Side-chain replacements in a minibinder against a GNAT family acetyltransferase

The target is a GNAT family acetyltransferase from Gammaproteobacteria, and the sequence used may be one domain of the protein.

Target sequence: MELEIRAAKKSDFGAISEIFDHPTVVAQSSQHPYLGIERISNLLDDKDDSLILLVAELEERIQGYICINLNTKPRAKHVASFGMAIHPNSHGKGIGSILLEETINMADNWLNIIRLELEVYTDNEHGIYLYKKFGFKVEGESKFASFKDGAYAGLYRMARIHPKFHQALRIED

The starting minibinder, 70 residues long: MEETYQALKSAAKKANPEEKKIIKGLVLGEIEPAMKFLYAAKALGDESLNPETAYTYIFVRRLRKLAKKL

A model of the two together, with the target as the first chain:
């Protein structure tokens, strides 16, 4: 049985929507539910030139997705951001690692991306651990950015810089 | 690209050994122009950066996996 990473297709919308709307995913995601899923729906219909949507499929069932935003501004084409969600019933199978590894490989080697960035709730310990494992570092926190489960939560901004540019990064420090 | 991949995968699943050799040749024949596109896009830099590059890369990866099994 092999996990397949492929481009999302229009028929995947229902499965992607189920993951996006899952209570556990909503509790861990910084995405506003209504704005995020509407954009995914529009993308699948119109094939937005700035958005890449990949799915992880196991035994013909969608296990998770990653949505990558390519920056269209001329001075920022080396920057991309992303959001990722794994169905809670599919956790613990390394799917997030595989999706993220594929994304990093594309960004580094085929999309000429230097900076790959994301936002994650400060209480999403599993997400933060995963991102740090792949070389993402916290660059800042938007404190009190959300109210969830009876408490305030912040948003971390995390980024990964292409390894070939780490020397230049130190020079700028 | 998905339609092409699914057609080749389906044909390979049903194929006898001689047919598999032909299908492998067809798969490799799809990989070559896709790789040429990827390298041309990479050489052009920012002007060719778009989702098509990412999807072509995914297509190539899936085709290579299929060819390896044939």
């Amino acid at each position: 049985m092999e996990l397949e990473i492929r481009a999302a297709k229009k028929s995947d919308f229902g499965a992607i929507s189920e993951i996006f709307d899952h209570p556990t995913v909503v509790a861990q995601s910084s995405q506003h539910p209504y704005l995020g899923i509407e954009r995914i729906s529009n993308l699948l219909d119109d094939k937005d030139d700035s958005l890449i949507l990949l799915v992880a499929e196991l035994e013909e069932r969608i296990q998770g997705y990653i949505c990558i935003n390519l920056n269209t501004k001329p001075r920022a084409k080396h920057v991309a951001s992303f959001g990722m969600a794994i169905h809670p019933n599919s956790h613990g199978k390394g799917i997030g690692s595989i999706l993220l590894e594929e994304t990093i490989n594309m960004a580094d080697n085929w999309l000429n991306i230097i900076r790959l960035e994301l936002e994650v709730y400060t209480d999403n310990e599993h997400g933060i651990y995963l991102y740090k494992k792949f070389g993402f570092k916290v660059e800042g926190e938007s404190k009190f950015a959300s109210f969830k489960d009876g408490a305030y939560a912040g948003l971390y901004r995390m980024a990964r810089i292409h390894p070939k540019f780490h020397q230049a990064l130190r020079i700028e420090d | 690209m998905e339609e092409t991949y699914q057609a080749l995968k389906s044909a390979a699943k049903k194929a006898n050994p001689e047919e598999k050799k032909i299908i492998k040749g067809l798969v490799l024949g799809e990989i070559e122009p896709a790789m040429k596109f990827l390298y041309a896009a990479k050489a052009l830099g920012d002007e060719s950066l778009n989702p098509e590059t990412a999807y072509t890369y995914i297509f190539v990866r899936r085709l290579r996996k299929l060819a390896k099994k044939l």

The site on the target spans a helix bearing E102, M106, N109 and W110, strand residues including E4, R6, I52, L54 and L70, and loop residues such as K77, L111 and N112. The binder meets it mainly through helices 2 and 3. All structures and outcomes here are computed rather than measured, with each replacement's effect inferred from how a prediction rates the interface. Each trial modifies the running best, initially the starting design.

Trial 1. What does R62->Y do in the binder's helix 3? Prediction: affinity is about unchanged, and the running best stays. Binder R62 lies against target E4 and R6 and forms a salt bridge with E4. Tyrosine touches target E4 and I5 and hydrogen bonds to the I5 backbone. Elsewhere, binder Y5 gains a hydrogen bond to target E4, while binder I58 loses contact with target E102. The gains and losses may cancel.

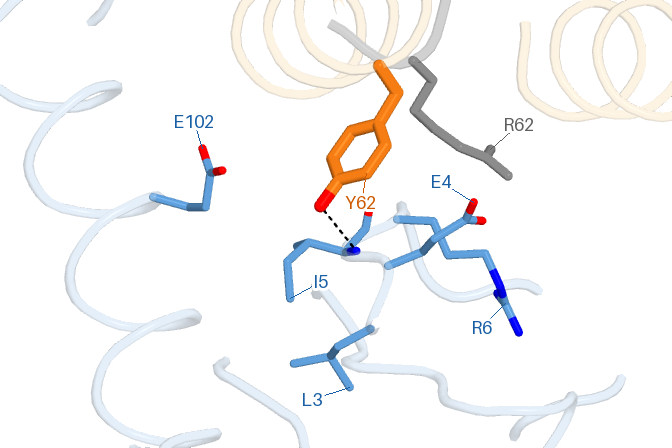
R62->Y near target E4, I5 and R6, with the old side chain gray, the new one orange and target residues blue. These views use one predicted model apiece and draw its polar contacts as dashes; the text counts only contacts that most of the models share.

Trial 2. How does I58->K, also in helix 3, fare? Prediction: it comes out far behind and is dropped. Binder I58 nestles among target R6, L54, E102 and M106. The variant cannot be placed reliably on the target. A likely cause is the cost of burying a charge beside the nonpolar L54 and M106.

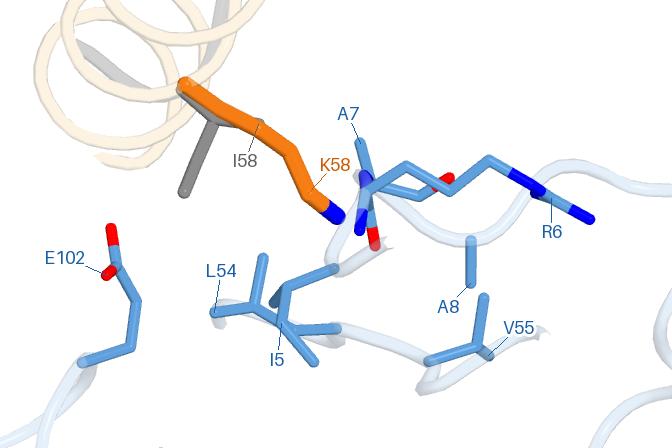
I58->K laid onto the earlier design's pose, near target R6, L54 and E102.

Trial 3. What follows from Y39->E in helix 2? Prediction: the variant is level with the running best, so tyrosine stays. Both side chains rest against target W110, which suggests that this contact does not need an aromatic ring.

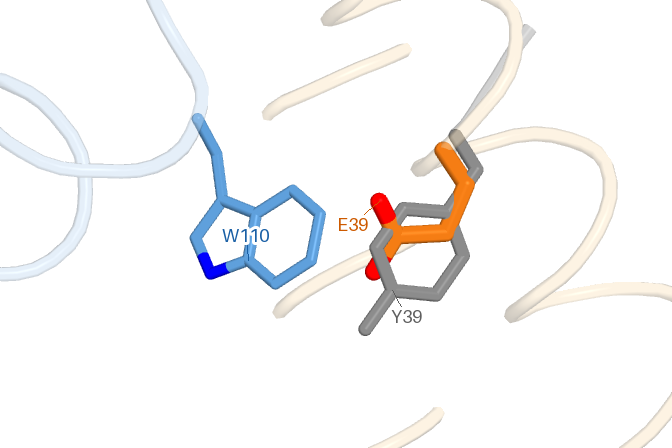
Y39->E beside target W110.

Trial 4. What if helix 3 takes Y57->Q and K69->H together? Prediction: the pair is expected to reduce affinity greatly, and neither is kept. Binder Y57 lies against target M106 and W110 and hydrogen bonds to N105, whereas binder K69 only grazes target E2. No dependable bound arrangement emerges for the variant. Losing the ring's packing is a plausible cause, but the two replacements are not tested separately.

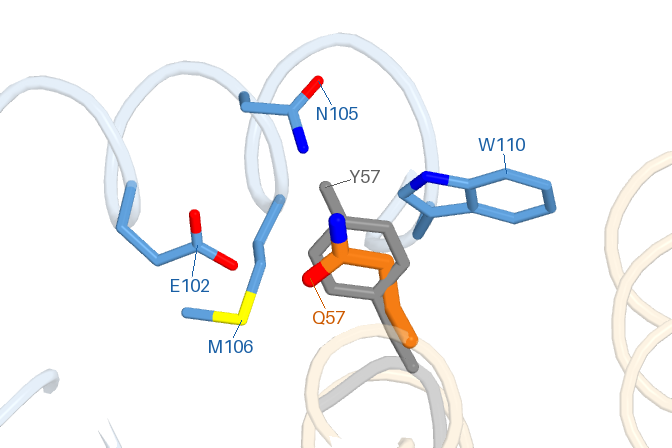
Y57->Q with target E102, N105, M106 and W110.

Trial 5. How does I58->N in helix 3 compare? Prediction: affinity is much lower, and isoleucine stays. The isoleucine's contacts, including target L54 and M106, again give way to an uncertain placement. Asparagine is neutral, so charge alone cannot explain both results at this position. The shared problem is probably a polar group where the target favors a hydrophobic one.

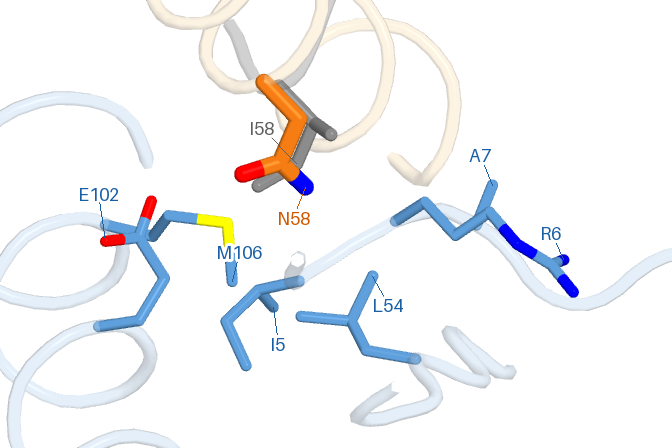
I58->N laid onto the earlier design's pose, near target R6, L54, E102 and M106.

Trial 6. What is the effect of T53->F in helix 3? Prediction: the design comes out behind and is set aside. Binder T53 sits against target W110 and L111, and with phenylalanine the binder's position is unresolved. Those neighbors are hydrophobic, but there may be too little room for a ring.

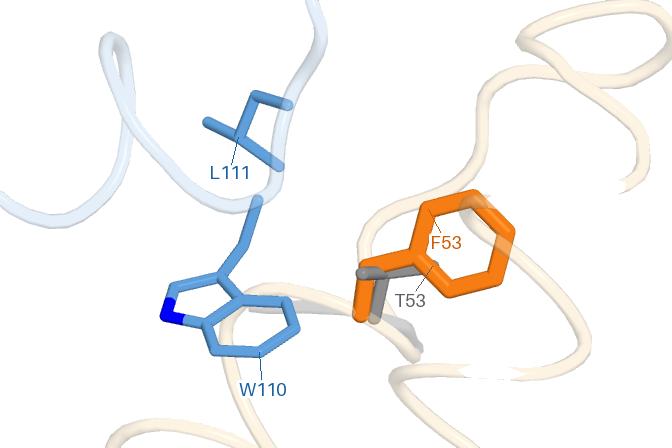
T53->F beside target W110 and L111.

Trial 7. What happens with K42->L in helix 2 plus Y55->V in helix 3? Prediction: affinity is far lower, and both are discarded. Binder K42 touches target W110 and hydrogen bonds to the N109 backbone. Binder Y55 covers target A7, I52 and L54 and hydrogen bonds to the L53 backbone. The variant has no trustworthy pose. Neither new side chain can form a hydrogen bond, and valine has much less reach than tyrosine, so either replacement or both could be responsible.

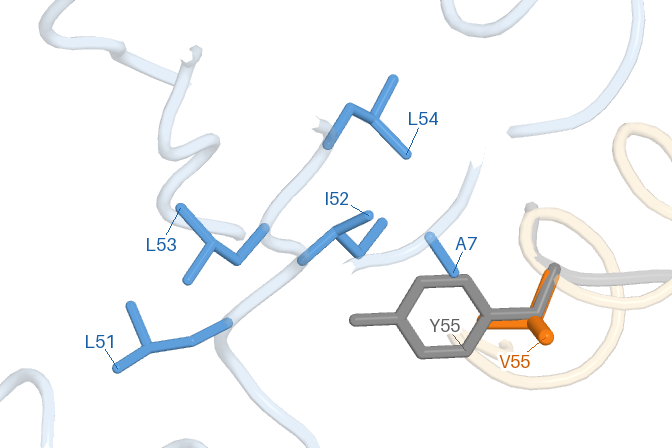
Y55->V with target A7, I52, L53 and L54.

Trial 8. Where does L38->Y in helix 2 leave the design? Prediction: behind the running best, which keeps its leucine. Both residues contact target W110, and tyrosine adds a hydrogen bond to the target N109 backbone. However, binder K42 loses its own bond to that backbone, and binder Y39 and K42 both lose contact with W110. The larger ring appears to displace its neighbors.

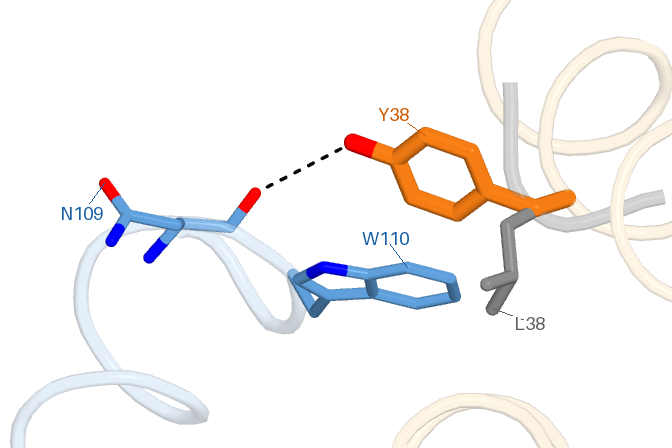
L38->Y beside target N109 and W110.

Trial 9. What comes of M35->L in helix 2? Prediction: there is no appreciable change, and methionine remains. Binder M35 reaches target W110, whereas leucine makes no consistent target contact. Binder I58 also loses touch with target M106. The methionine's contact seems dispensable.

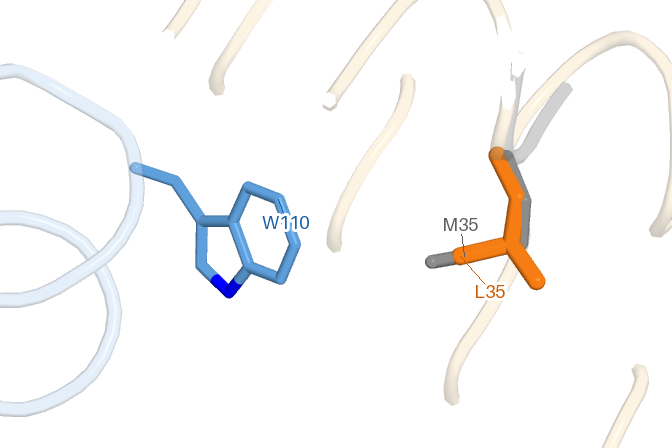
M35->L near target W110.

Trial 10. What about G45->L, in the loop between helices 2 and 3? Prediction: it is expected to reduce affinity and is not kept. Binder G45 only brushes target N112, and the variant cannot be positioned with confidence, so contacts do not explain the result. Glycine may permit a backbone turn that leucine strains.

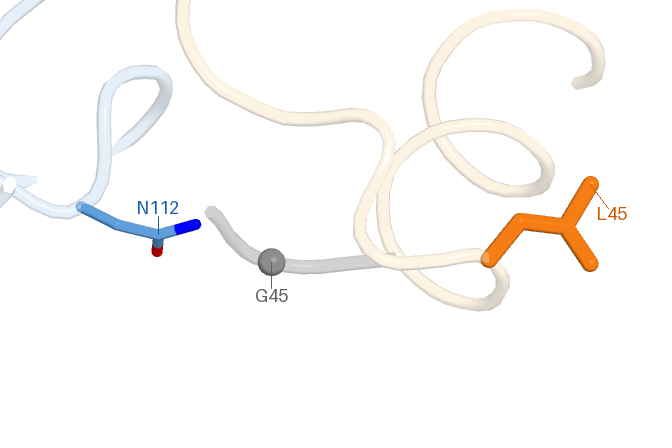
G45->L laid onto the earlier design's pose, near target N112.

Trial 11. How does E47->S, at the start of helix 3, fare? Prediction: it comes out ahead and becomes the running best. Binder E47 has no lasting target contact, while serine settles against target K77. Binder N50 gains contact with target L70 and a hydrogen bond to the L111 backbone, and the backbone of binder K42 bonds to target N112. Binder L49 loses its contact with target L111. The smaller side chain may let this end of the helix seat more closely.

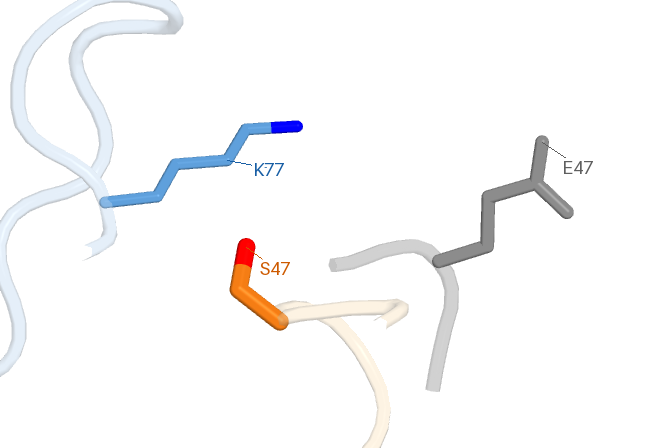
E47->S beside target K77, with the old binder laid onto the new pose.

Trial 12. What do Y5->R in helix 1 and Y57->F in helix 3 do together? Prediction: affinity is much lower, and neither is carried forward. Binder Y5 hardly reaches target E4. Arginine forms a salt bridge there but also approaches the positive target R6. Binder F57 keeps the contacts with target M106 and W110 and adds N105. Despite new salt bridges elsewhere, binder K42, S47 and N50 lose their links to target N112, K77 and L70, respectively. Charge repulsion or the missing hydroxyl at position 57 could contribute, and this trial cannot separate them.

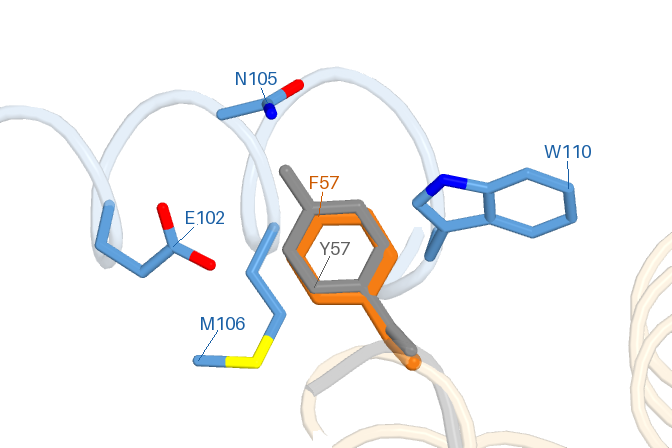
Y57->F with target E102, N105, M106 and W110.

Trial 13. What does T53->A do in helix 3? Prediction: affinity is essentially the same, so the running best stands. Threonine rests on target W110 and L111, which alanine only skims. Together with the phenylalanine result, this suggests that the position tolerates losing bulk better than gaining it.

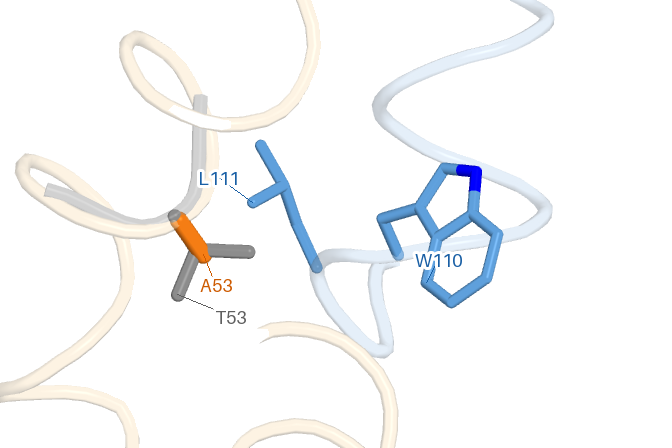
T53->A beside target W110 and L111.

Trial 14. How does N50->V in helix 3 compare? Prediction: it is expected to enhance affinity, and it joins S47 in the running best. Valine keeps the asparagine's contacts with target L70 and L111 but gives up the hydrogen bond to the L111 backbone. A nonpolar side chain probably suits these two leucines well enough to outweigh that loss.

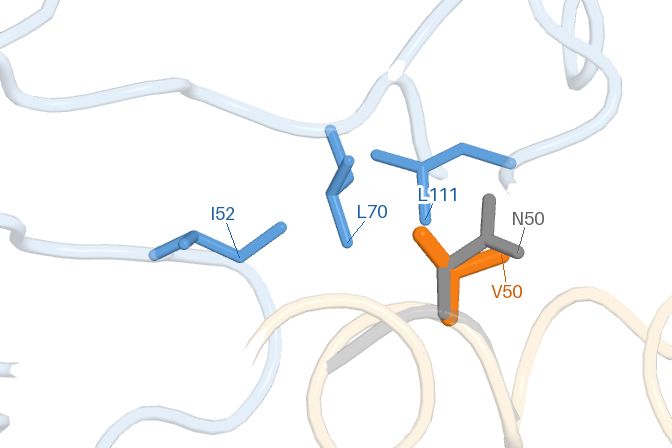
N50->V with target I52, L70 and L111.

Trial 15. What if T53->A is combined with R61->Q in helix 3? Prediction: affinity is higher, and both enter the running best. Alanine again loosens the contact with target W110 and L111. At binder position 61, a salt bridge to target E102 becomes a hydrogen bond. Binder Y57 now also touches and hydrogen bonds to E102, and binder Y5 bonds to target E4. Since T53->A alone makes little difference in trial 13, R61->Q may matter more, but it is never tested by itself.

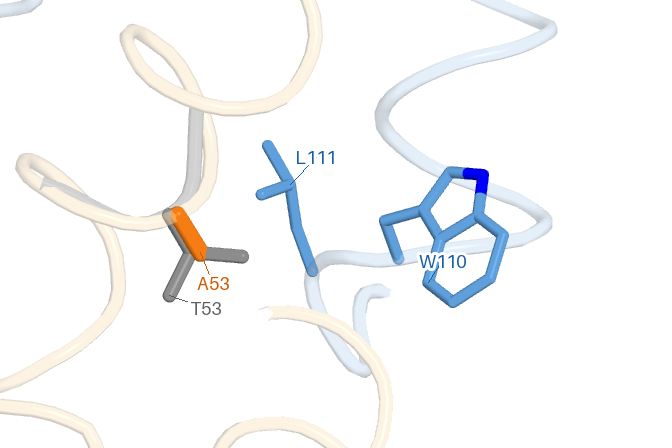
T53->A with target W110 and L111.

The overall best design carries E47->S, N50->V, T53->A and R61->Q. It comes out far ahead of the start in the prediction, and its interface is modelled with confidence.

Final sequence: MEETYQALKSAAKKANPEEKKIIKGLVLGEIEPAMKFLYAAKALGDSSLVPEAAYTYIFVQRLRKLAKKL

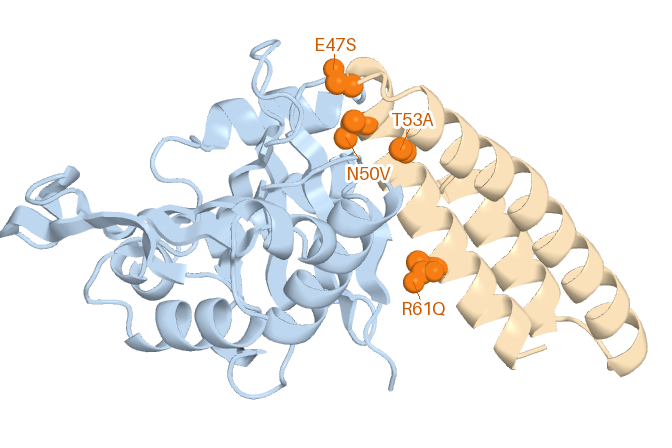
The final complex, with the target pale blue, the binder pale orange and side chains that differ from the start as orange spheres.

What does this target want from a binder? The predictions favor a hydrophobic face on helix 3, most clearly at binder I58, against target L54 and M106. Binder Y55 and Y57 add ring packing and hydrogen bonds, though the evidence for keeping them comes from paired replacements. On helix 2, binder L38 and K42 lie against target W110, with K42 also bonding to the N109 backbone.

They also favor a small polar serine at binder position 47 near target K77, a nonpolar valine at 50 against target L70 and L111, and alanine at 53 together with glutamine at 61, which faces target E102. Binder positions 35, 39 and 62 each tolerate the one alternative tried. The predictions argue against polar or charged residues at 58, bulky rings at 38 or 53, and leucine in place of the loop glycine at 45.